Researcher: The target is a HORMA domain-containing protein from Pentapetalae, with this sequence: MAILTLSTDNYFVVAQKLKEAEITEQDSLLLTRNLLRIAIFNISYIRGLFPEKYFNDKSVPALEMKIKKLMPMDAESRRLIDWMEKGTLILLI

The starting design is an 85-residue minibinder: NKKRKRLKKILSDIAKLYKKSPKVRLAVARYFKKLAKQKKSKSQKKQADKIIDELEDIVDDDDASDDVKEVAGDLADGFFFAFFQ

Folding the sequences together gives this model.
């Protein structure tokens, strides 16, 4: 049960632990980081920060939804992804 | 609308983590403090403004739960502090 890096698949396992109210503090931090990233991606889509072709649909079965993931298609989209990804790493330390 | 339904569910899960864990609340505060220290371009400020606008629309959404509104407001305040202080 060593979750050293939180991938999309590992996120689903941790999200189910949240439903069961048995989530550890470290799992809570990992899940919060990923939820914040997902929230910012979806806000970026809703508010049209980038053209729709910059977004890929990703299924998140544990949430019973598809999310919009912003892809690094140019310098500006890459910069948003970078500050969001690197910024949210602080949640893990 | 349908686009916001997904966002509200994501925020609801964050709200559960906020309730359970003082470490989560502290970590998010540290995230915004660190973000505030970074130099921002004009385009980054425009992006943050649109992120704040969406979060504030959720605060005003009568269909959103009190917990979702609270998290949306806290995040909007955090982004405002980080980008516009």
């Amino acid at each position: 049960m060593a979750i050293l890096t939180l991938s999309t698949d590992n996120y689903f396992v941790v999200a189910q632990k949240l439903k069961e109210a048995e989530i550890t503090e470290q799992d809570s931090l990992l899940l919060t980081r990923n939820l914040l990233r997902i929230a910012i991606f979806n806000i970026s889509y809703i508010r049209g920060l980038f053209p729709e072709k910059y977004f890929n649909d990703k299924s998140v079965p544990a949430l019973e939804m598809k999310i919009k993931k912003l892809m690094p298609m140019d310098a500006e989209s890459r910069r948003l992804i970078d500050w969001m990804e690197k910024g949210t790493l602080i949640l893990l330390i | 609308n349908k686009k916001r339904k997904r966002l509200k569910k994501i925020l609801s899960d964050i709200a559960k983590l906020y309730k359970k864990s003082p470490k989560v609340r502290l970590a998010v505060a540290r995230y915004f403090k660190k973000l505030a220290k970074q130099k921002k371009s004009k385009s980054q400020k425009k992006q943050a403004d649109k992120i704040i606008d969406e979060l504030e629309d959720i605060v005003d959404d009568d269909d959103a739960s009190d917990d979702v509104k609270e998290v949306a407001g806290d995040l909007a305040d955090g982004f405002f502090f980080a980008f516009f202080q």

Where do they meet?

Modeller: Binder helix 1 lies along target L35, A39, I43 and I46, while helix 2 meets target L36 and the stretch from W83 to L91. Helix 3 faces target I43 and R47, and helix 4 reaches target I40 and W83. These structures are predictions, and computation, not measurement, decides whether a mutation helps, hurts or makes no difference.

Researcher: What comes of changing the binder's I to M at position 14 and Y to F at position 31?

Modeller: This variant ranks better and becomes the current lead. M14 still touches target L35, and F31 keeps the tyrosine's neighbours, including target L36, I90 and L91. Shedding a hydroxyl may suit that greasy patch, but either mutation could be responsible.

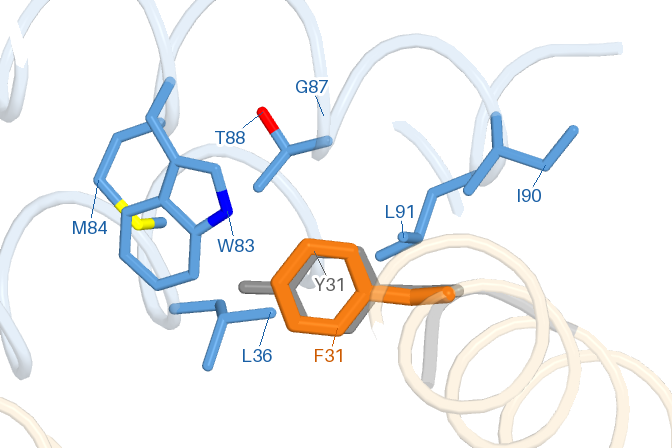
Y to F at position 31 near target L36, I90 and L91, with the old side chain gray, the new one orange and target residues blue. Here and below, any dashes link polar atoms that lie close in one sampled model; a bond that most other predictions lack is treated as absent in the text.

Researcher: And S to V at position 21 with F to P at position 79?

Modeller: The pair is expected to hurt. In a loop, V21 trades a hydrogen bond to target E25 for contact with target S28. P79 gives up the phenylalanine's packing against target I40 and W83, and proline may also disturb helix 4.

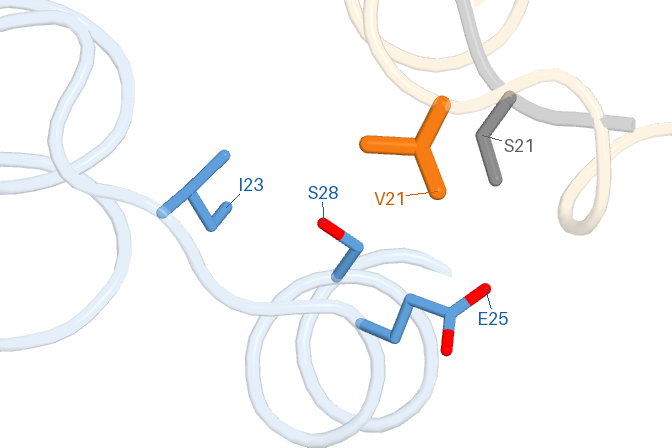
S to V at position 21, beside target I23, E25 and S28.

Researcher: What about Q to L at position 47 and F to W at position 83?

Modeller: That ranks worse. In helix 3, L47 reaches target L80 but cannot keep the glutamine's hydrogen bond to target E76, which may be the cost. The new tryptophan in helix 4 meets target W83, as the phenylalanine does.

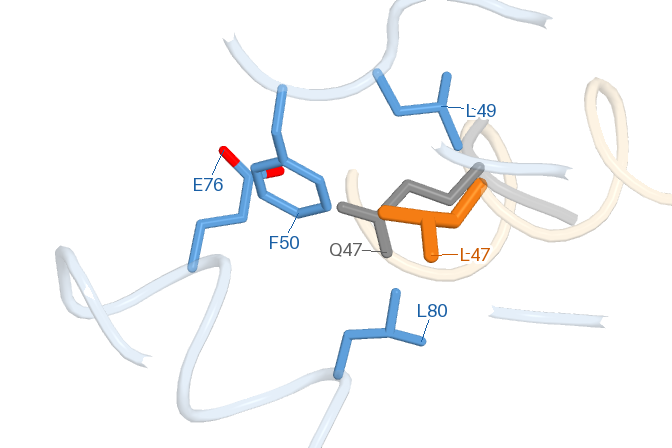
Q to L at position 47, with target L49, E76 and L80.

Researcher: How does L to Q at position 7 fare with R to L at position 30?

Modeller: It ranks far worse. Binder L7 nestles against target A39, I43 and I46, whereas Q7 meets target Y45, I46 and K68 in a shifted pose. A polar amide probably suits the leucine's hydrophobic site poorly. Position 30 loses only glancing contact with target I90 and I93.

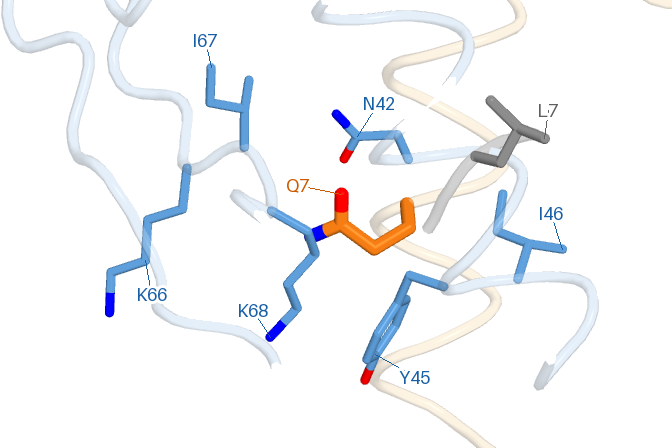
L to Q at position 7 near target Y45, I46 and K68, with the old binder laid onto the new pose.

Researcher: Take F to W at position 31 and E to I at position 54.

Modeller: Together they are expected to hurt badly. I54 retains the packing of helix 3 against target I43, I46 and R47, but has no charge for the salt bridge to that arginine. The bulkier W31 loses target L91. Either loss could matter.

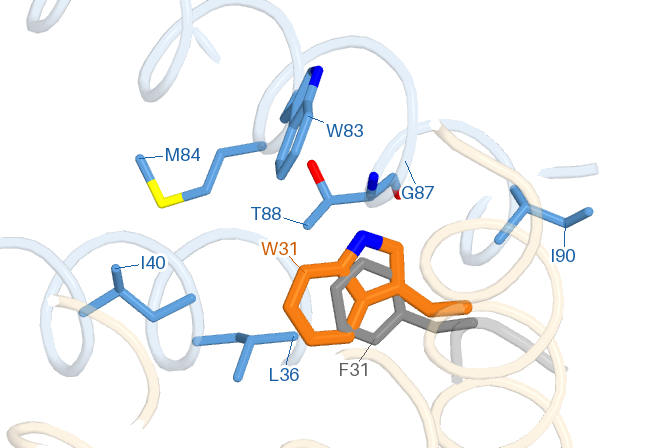
F to W at position 31, among target L36, W83, T88 and I90.

Researcher: What of F to D at position 79 and F to L at position 83?

Modeller: The variant ranks worse. The lead's phenylalanines both rest against target W83, with F79 also on target I40, and neither replacement holds a lasting contact. Helix 4 seems to need large nonpolar side chains to reach this surface.

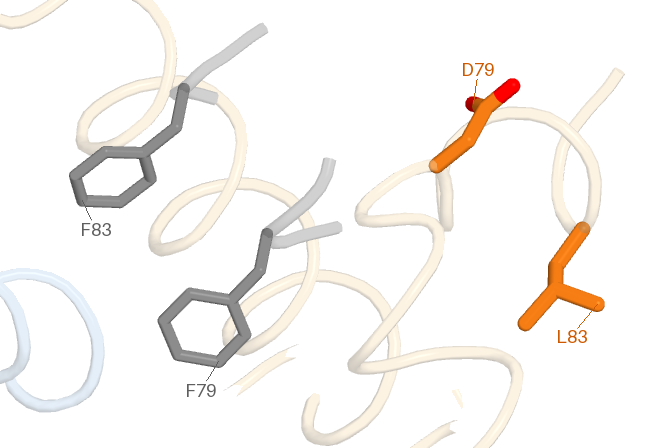
F to D at position 79 and F to L at position 83, with the old binder laid onto the new pose.

Researcher: And S to Y at position 43 with D to E at position 53?

Modeller: The ranking is about the same, so the lead stays. Y43 leans on target E76 instead of hydrogen bonding to it, while the longer E53 turns a marginal contact with target R47 into a salt bridge. These helix 3 changes may offset each other.

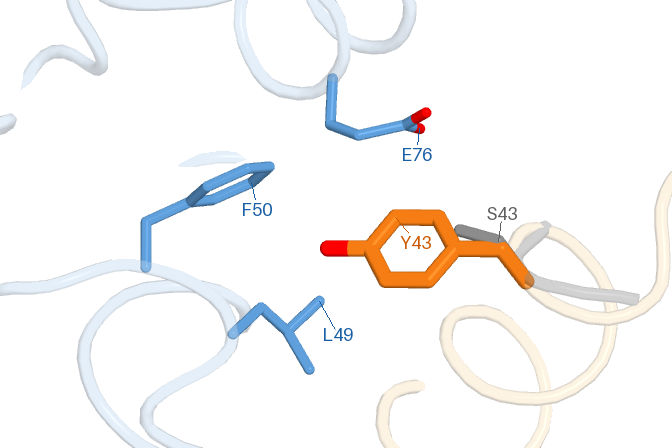
S to Y at position 43, near target L49, F50 and E76.

Researcher: What happens with I to L at position 10 and F to Y at position 31?

Modeller: That ranks far worse. L10 keeps target I38 and M65 but loses target L35, A39 and N42, and Y31 loses target G87, I90 and L91. Tyrosine makes those contacts in the starting design, so its hydroxyl alone is an incomplete explanation. Isoleucine's branching may matter at position 10.

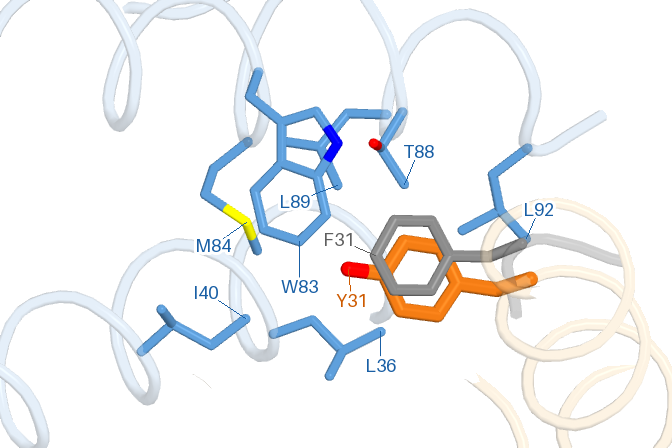
F to Y at position 31, with target L36, W83 and T88.

Researcher: How about K to R at position 3 and V to L at position 24?

Modeller: They are expected to hurt. R3 stays on target Y45 and I46 and adds a salt bridge to target E52. L24 keeps target S28 but exchanges target T32 for L29, so perhaps the smaller valine seats helix 2 better.

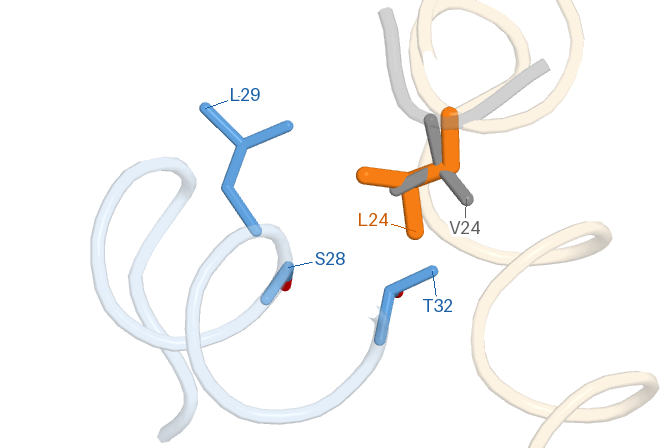
V to L at position 24, facing target S28, L29 and T32.

Researcher: And L to R at position 11 with D to E at position 57?

Modeller: This variant ranks far worse. In the lead, L11 grazes target A39 and D57 forms a salt bridge with target R47. The variant cannot be placed reliably, so there are no new contacts to interpret. A charge beside the hydrophobic face of helix 1 is one possible cause.

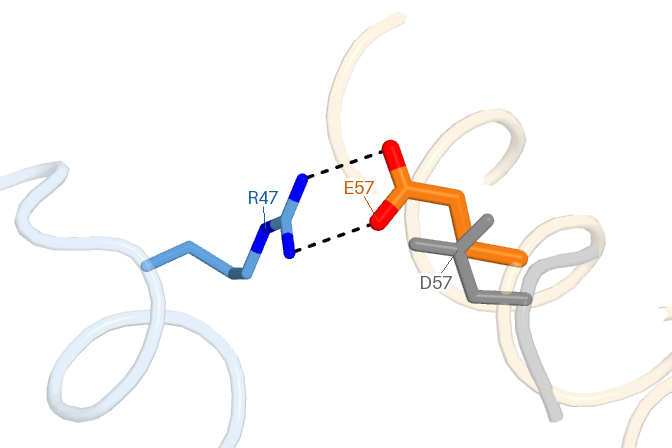
D to E at position 57, with target R47.

Researcher: What about M to F at position 14 and K to A at position 34?

Modeller: It ranks roughly level and is not carried forward. F14 adds target T32 and L36 to the methionine's contact with target L35, while A34 no longer reaches target I90. A gain on helix 1 may balance a loss on helix 2.

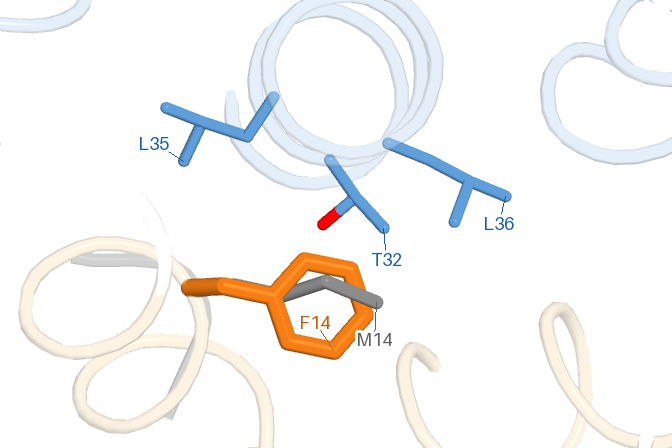
M to F at position 14, against target T32, L35 and L36.

Researcher: Consider L to M at position 17 and E to W at position 54.

Modeller: These are expected to hurt a great deal. The lead's L17 sits against target S28, L31 and T32, and its E54 pairs with target R47. Tryptophan cannot supply that charge, but the variant's pose is too uncertain to show what either replacement does.

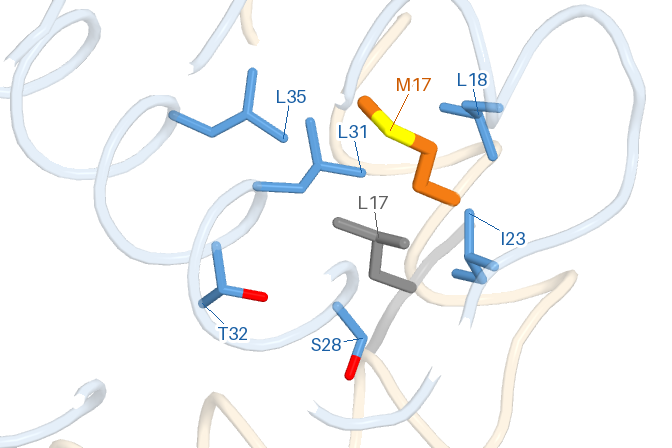
L to M at position 17, near target S28, L31 and T32.

Researcher: What does R to N at position 30 do with E to K at position 54?

Modeller: It ranks far worse. N30 drops the arginine's faint contact with target I90 and I93. K54 still lies against target I43, I46 and R47, but the salt bridge gives way to neighbouring positive charges, a likely penalty.

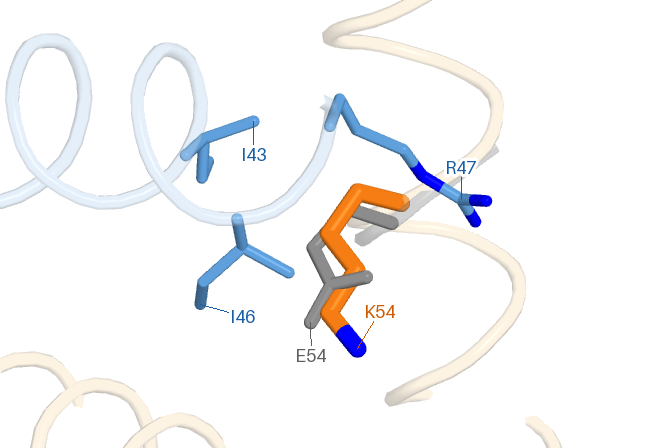
E to K at position 54, beside target I43, I46 and R47.

Researcher: And K to Q at position 3 with D to L at position 13?

Modeller: The pair is expected to help, and this variant becomes the current lead. Where D13 touches only target L35, L13 also reaches target L18 and L63, and a leucine plausibly suits those leucines better than a carboxylate. Q3 keeps target Y45 and I46 and adds target K68, so the credit may be shared.

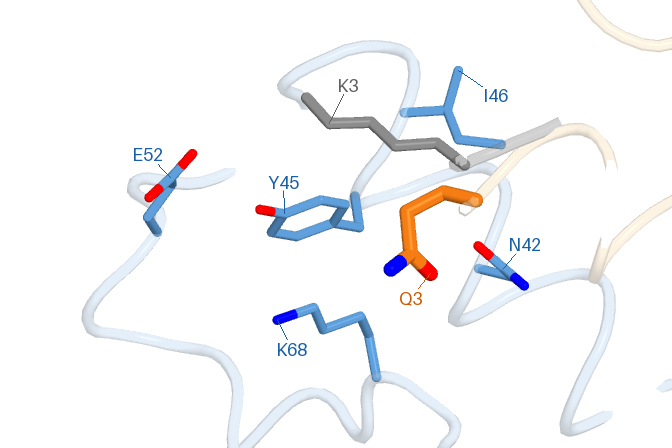
K to Q at position 3, with target Y45, I46 and K68.

Researcher: How about E to S at position 54 and L to I at position 55?

Modeller: That ranks worse than the new lead. S54 hydrogen bonds to target R47 but lacks the salt bridge and the contact with target I46. Position 55 meets target I43 either way, which suggests, without proving, that the short serine is the problem.

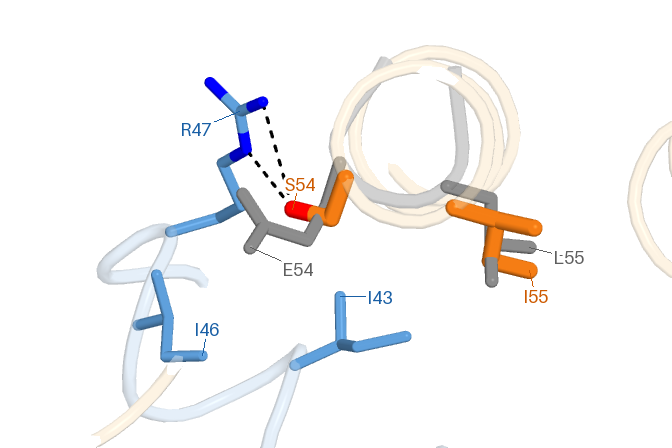
E to S at position 54 and L to I at position 55, near target I43, I46 and R47.

Researcher: What of R to N at position 6 and L to A at position 35?

Modeller: It ranks better and takes over as the current lead. N6 preserves the hydrogen bond to the backbone of target K66 and now rests on target M65. Binder A35 only brushes target W83, which the leucine packs against, but binder Q38 gains a hydrogen bond to that tryptophan and binder F83 gains contact with it. The smaller residue may make room for them, though neither mutation is isolated.

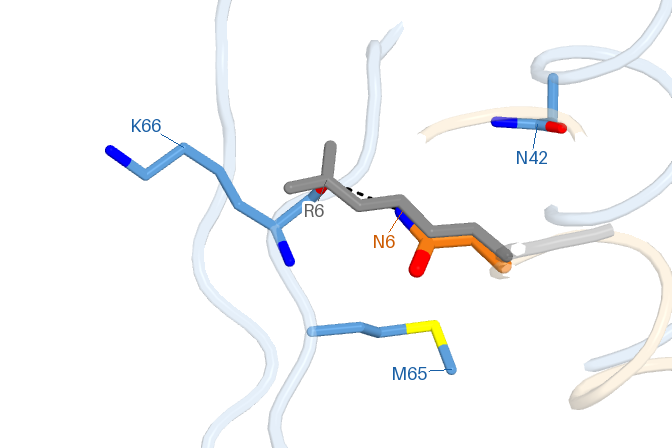
R to N at position 6, beside target N42, M65 and K66.

Researcher: And S to N at position 21 with I to M at position 51?

Modeller: Little change is expected, and the lead stands. N21 hydrogen bonds to target S28, which the serine scarcely reaches. M51 keeps target I40 and I43 but loses target L49, possibly cancelling any gain.

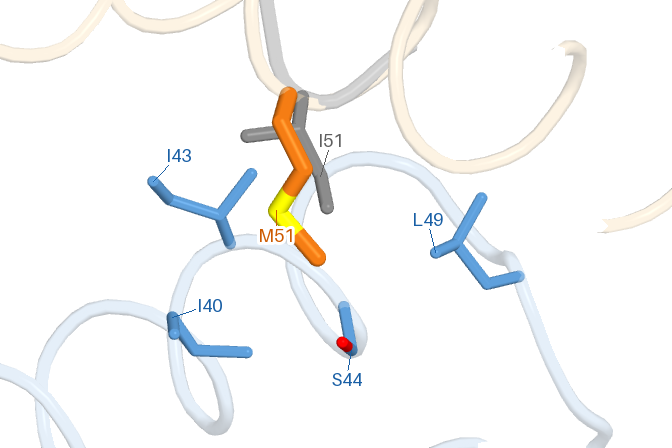
I to M at position 51, among target I40, I43 and L49.

Researcher: What happens with Q to Y at position 3 and L to Q at position 17?

Modeller: The variant ranks about equal, so neither is kept. Y3 retains the packing against target Y45, I46 and K68 but loses the hydrogen bond to target K66. Q17 stays on target L31, leaves target T32 and hydrogen bonds to target S28, which may explain why a polar residue is tolerated.

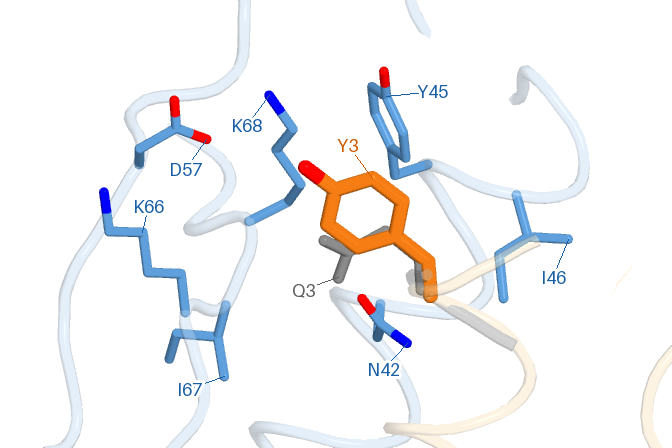
Q to Y at position 3, with target N42, Y45, I46 and K68.

Researcher: Which design is best overall?

Modeller: The current lead, which ranks far better than the start and has a confidently predicted interface. It carries Q3, N6, L13, M14, F31 and A35: NKQRKNLKKILSLMAKLYKKSPKVRLAVARFFKKAAKQKKSKSQKKQADKIIDELEDIVDDDDASDDVKEVAGDLADGFFFAFFQ

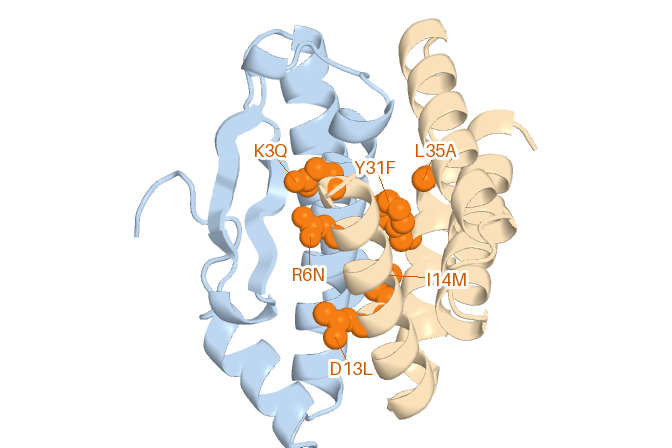
The final complex, with the target pale blue, the binder pale orange and side chains that differ from the start as orange spheres.

Researcher: So what does this target want from a binder?

Modeller: The mutations come in pairs, so each preference is an inference. The predictions favor a hydrophobic face on helix 1, with L7, I10 and L13 covering target L35, A39, I43 and their neighbours. They also favor a compact V24, phenylalanine at position 31 against target L36, and F79 and F83 around target W83, with a small residue at position 35.

Among polar contacts, they favor E54 paired with target R47: every variant replacing it ranks worse, least severely the one with a hydrogen-bonding serine. Amides suit position 47, facing target E76, and positions 3 and 6, near the backbone of target K66. Positions 3, 14, 17 and 51 appear to allow some variety.

The changes to avoid are polar or charged residues at positions 7 and 11, altered branching at 10, loss of the helix 4 aromatics, and a hydrophobic or positive side chain at 54.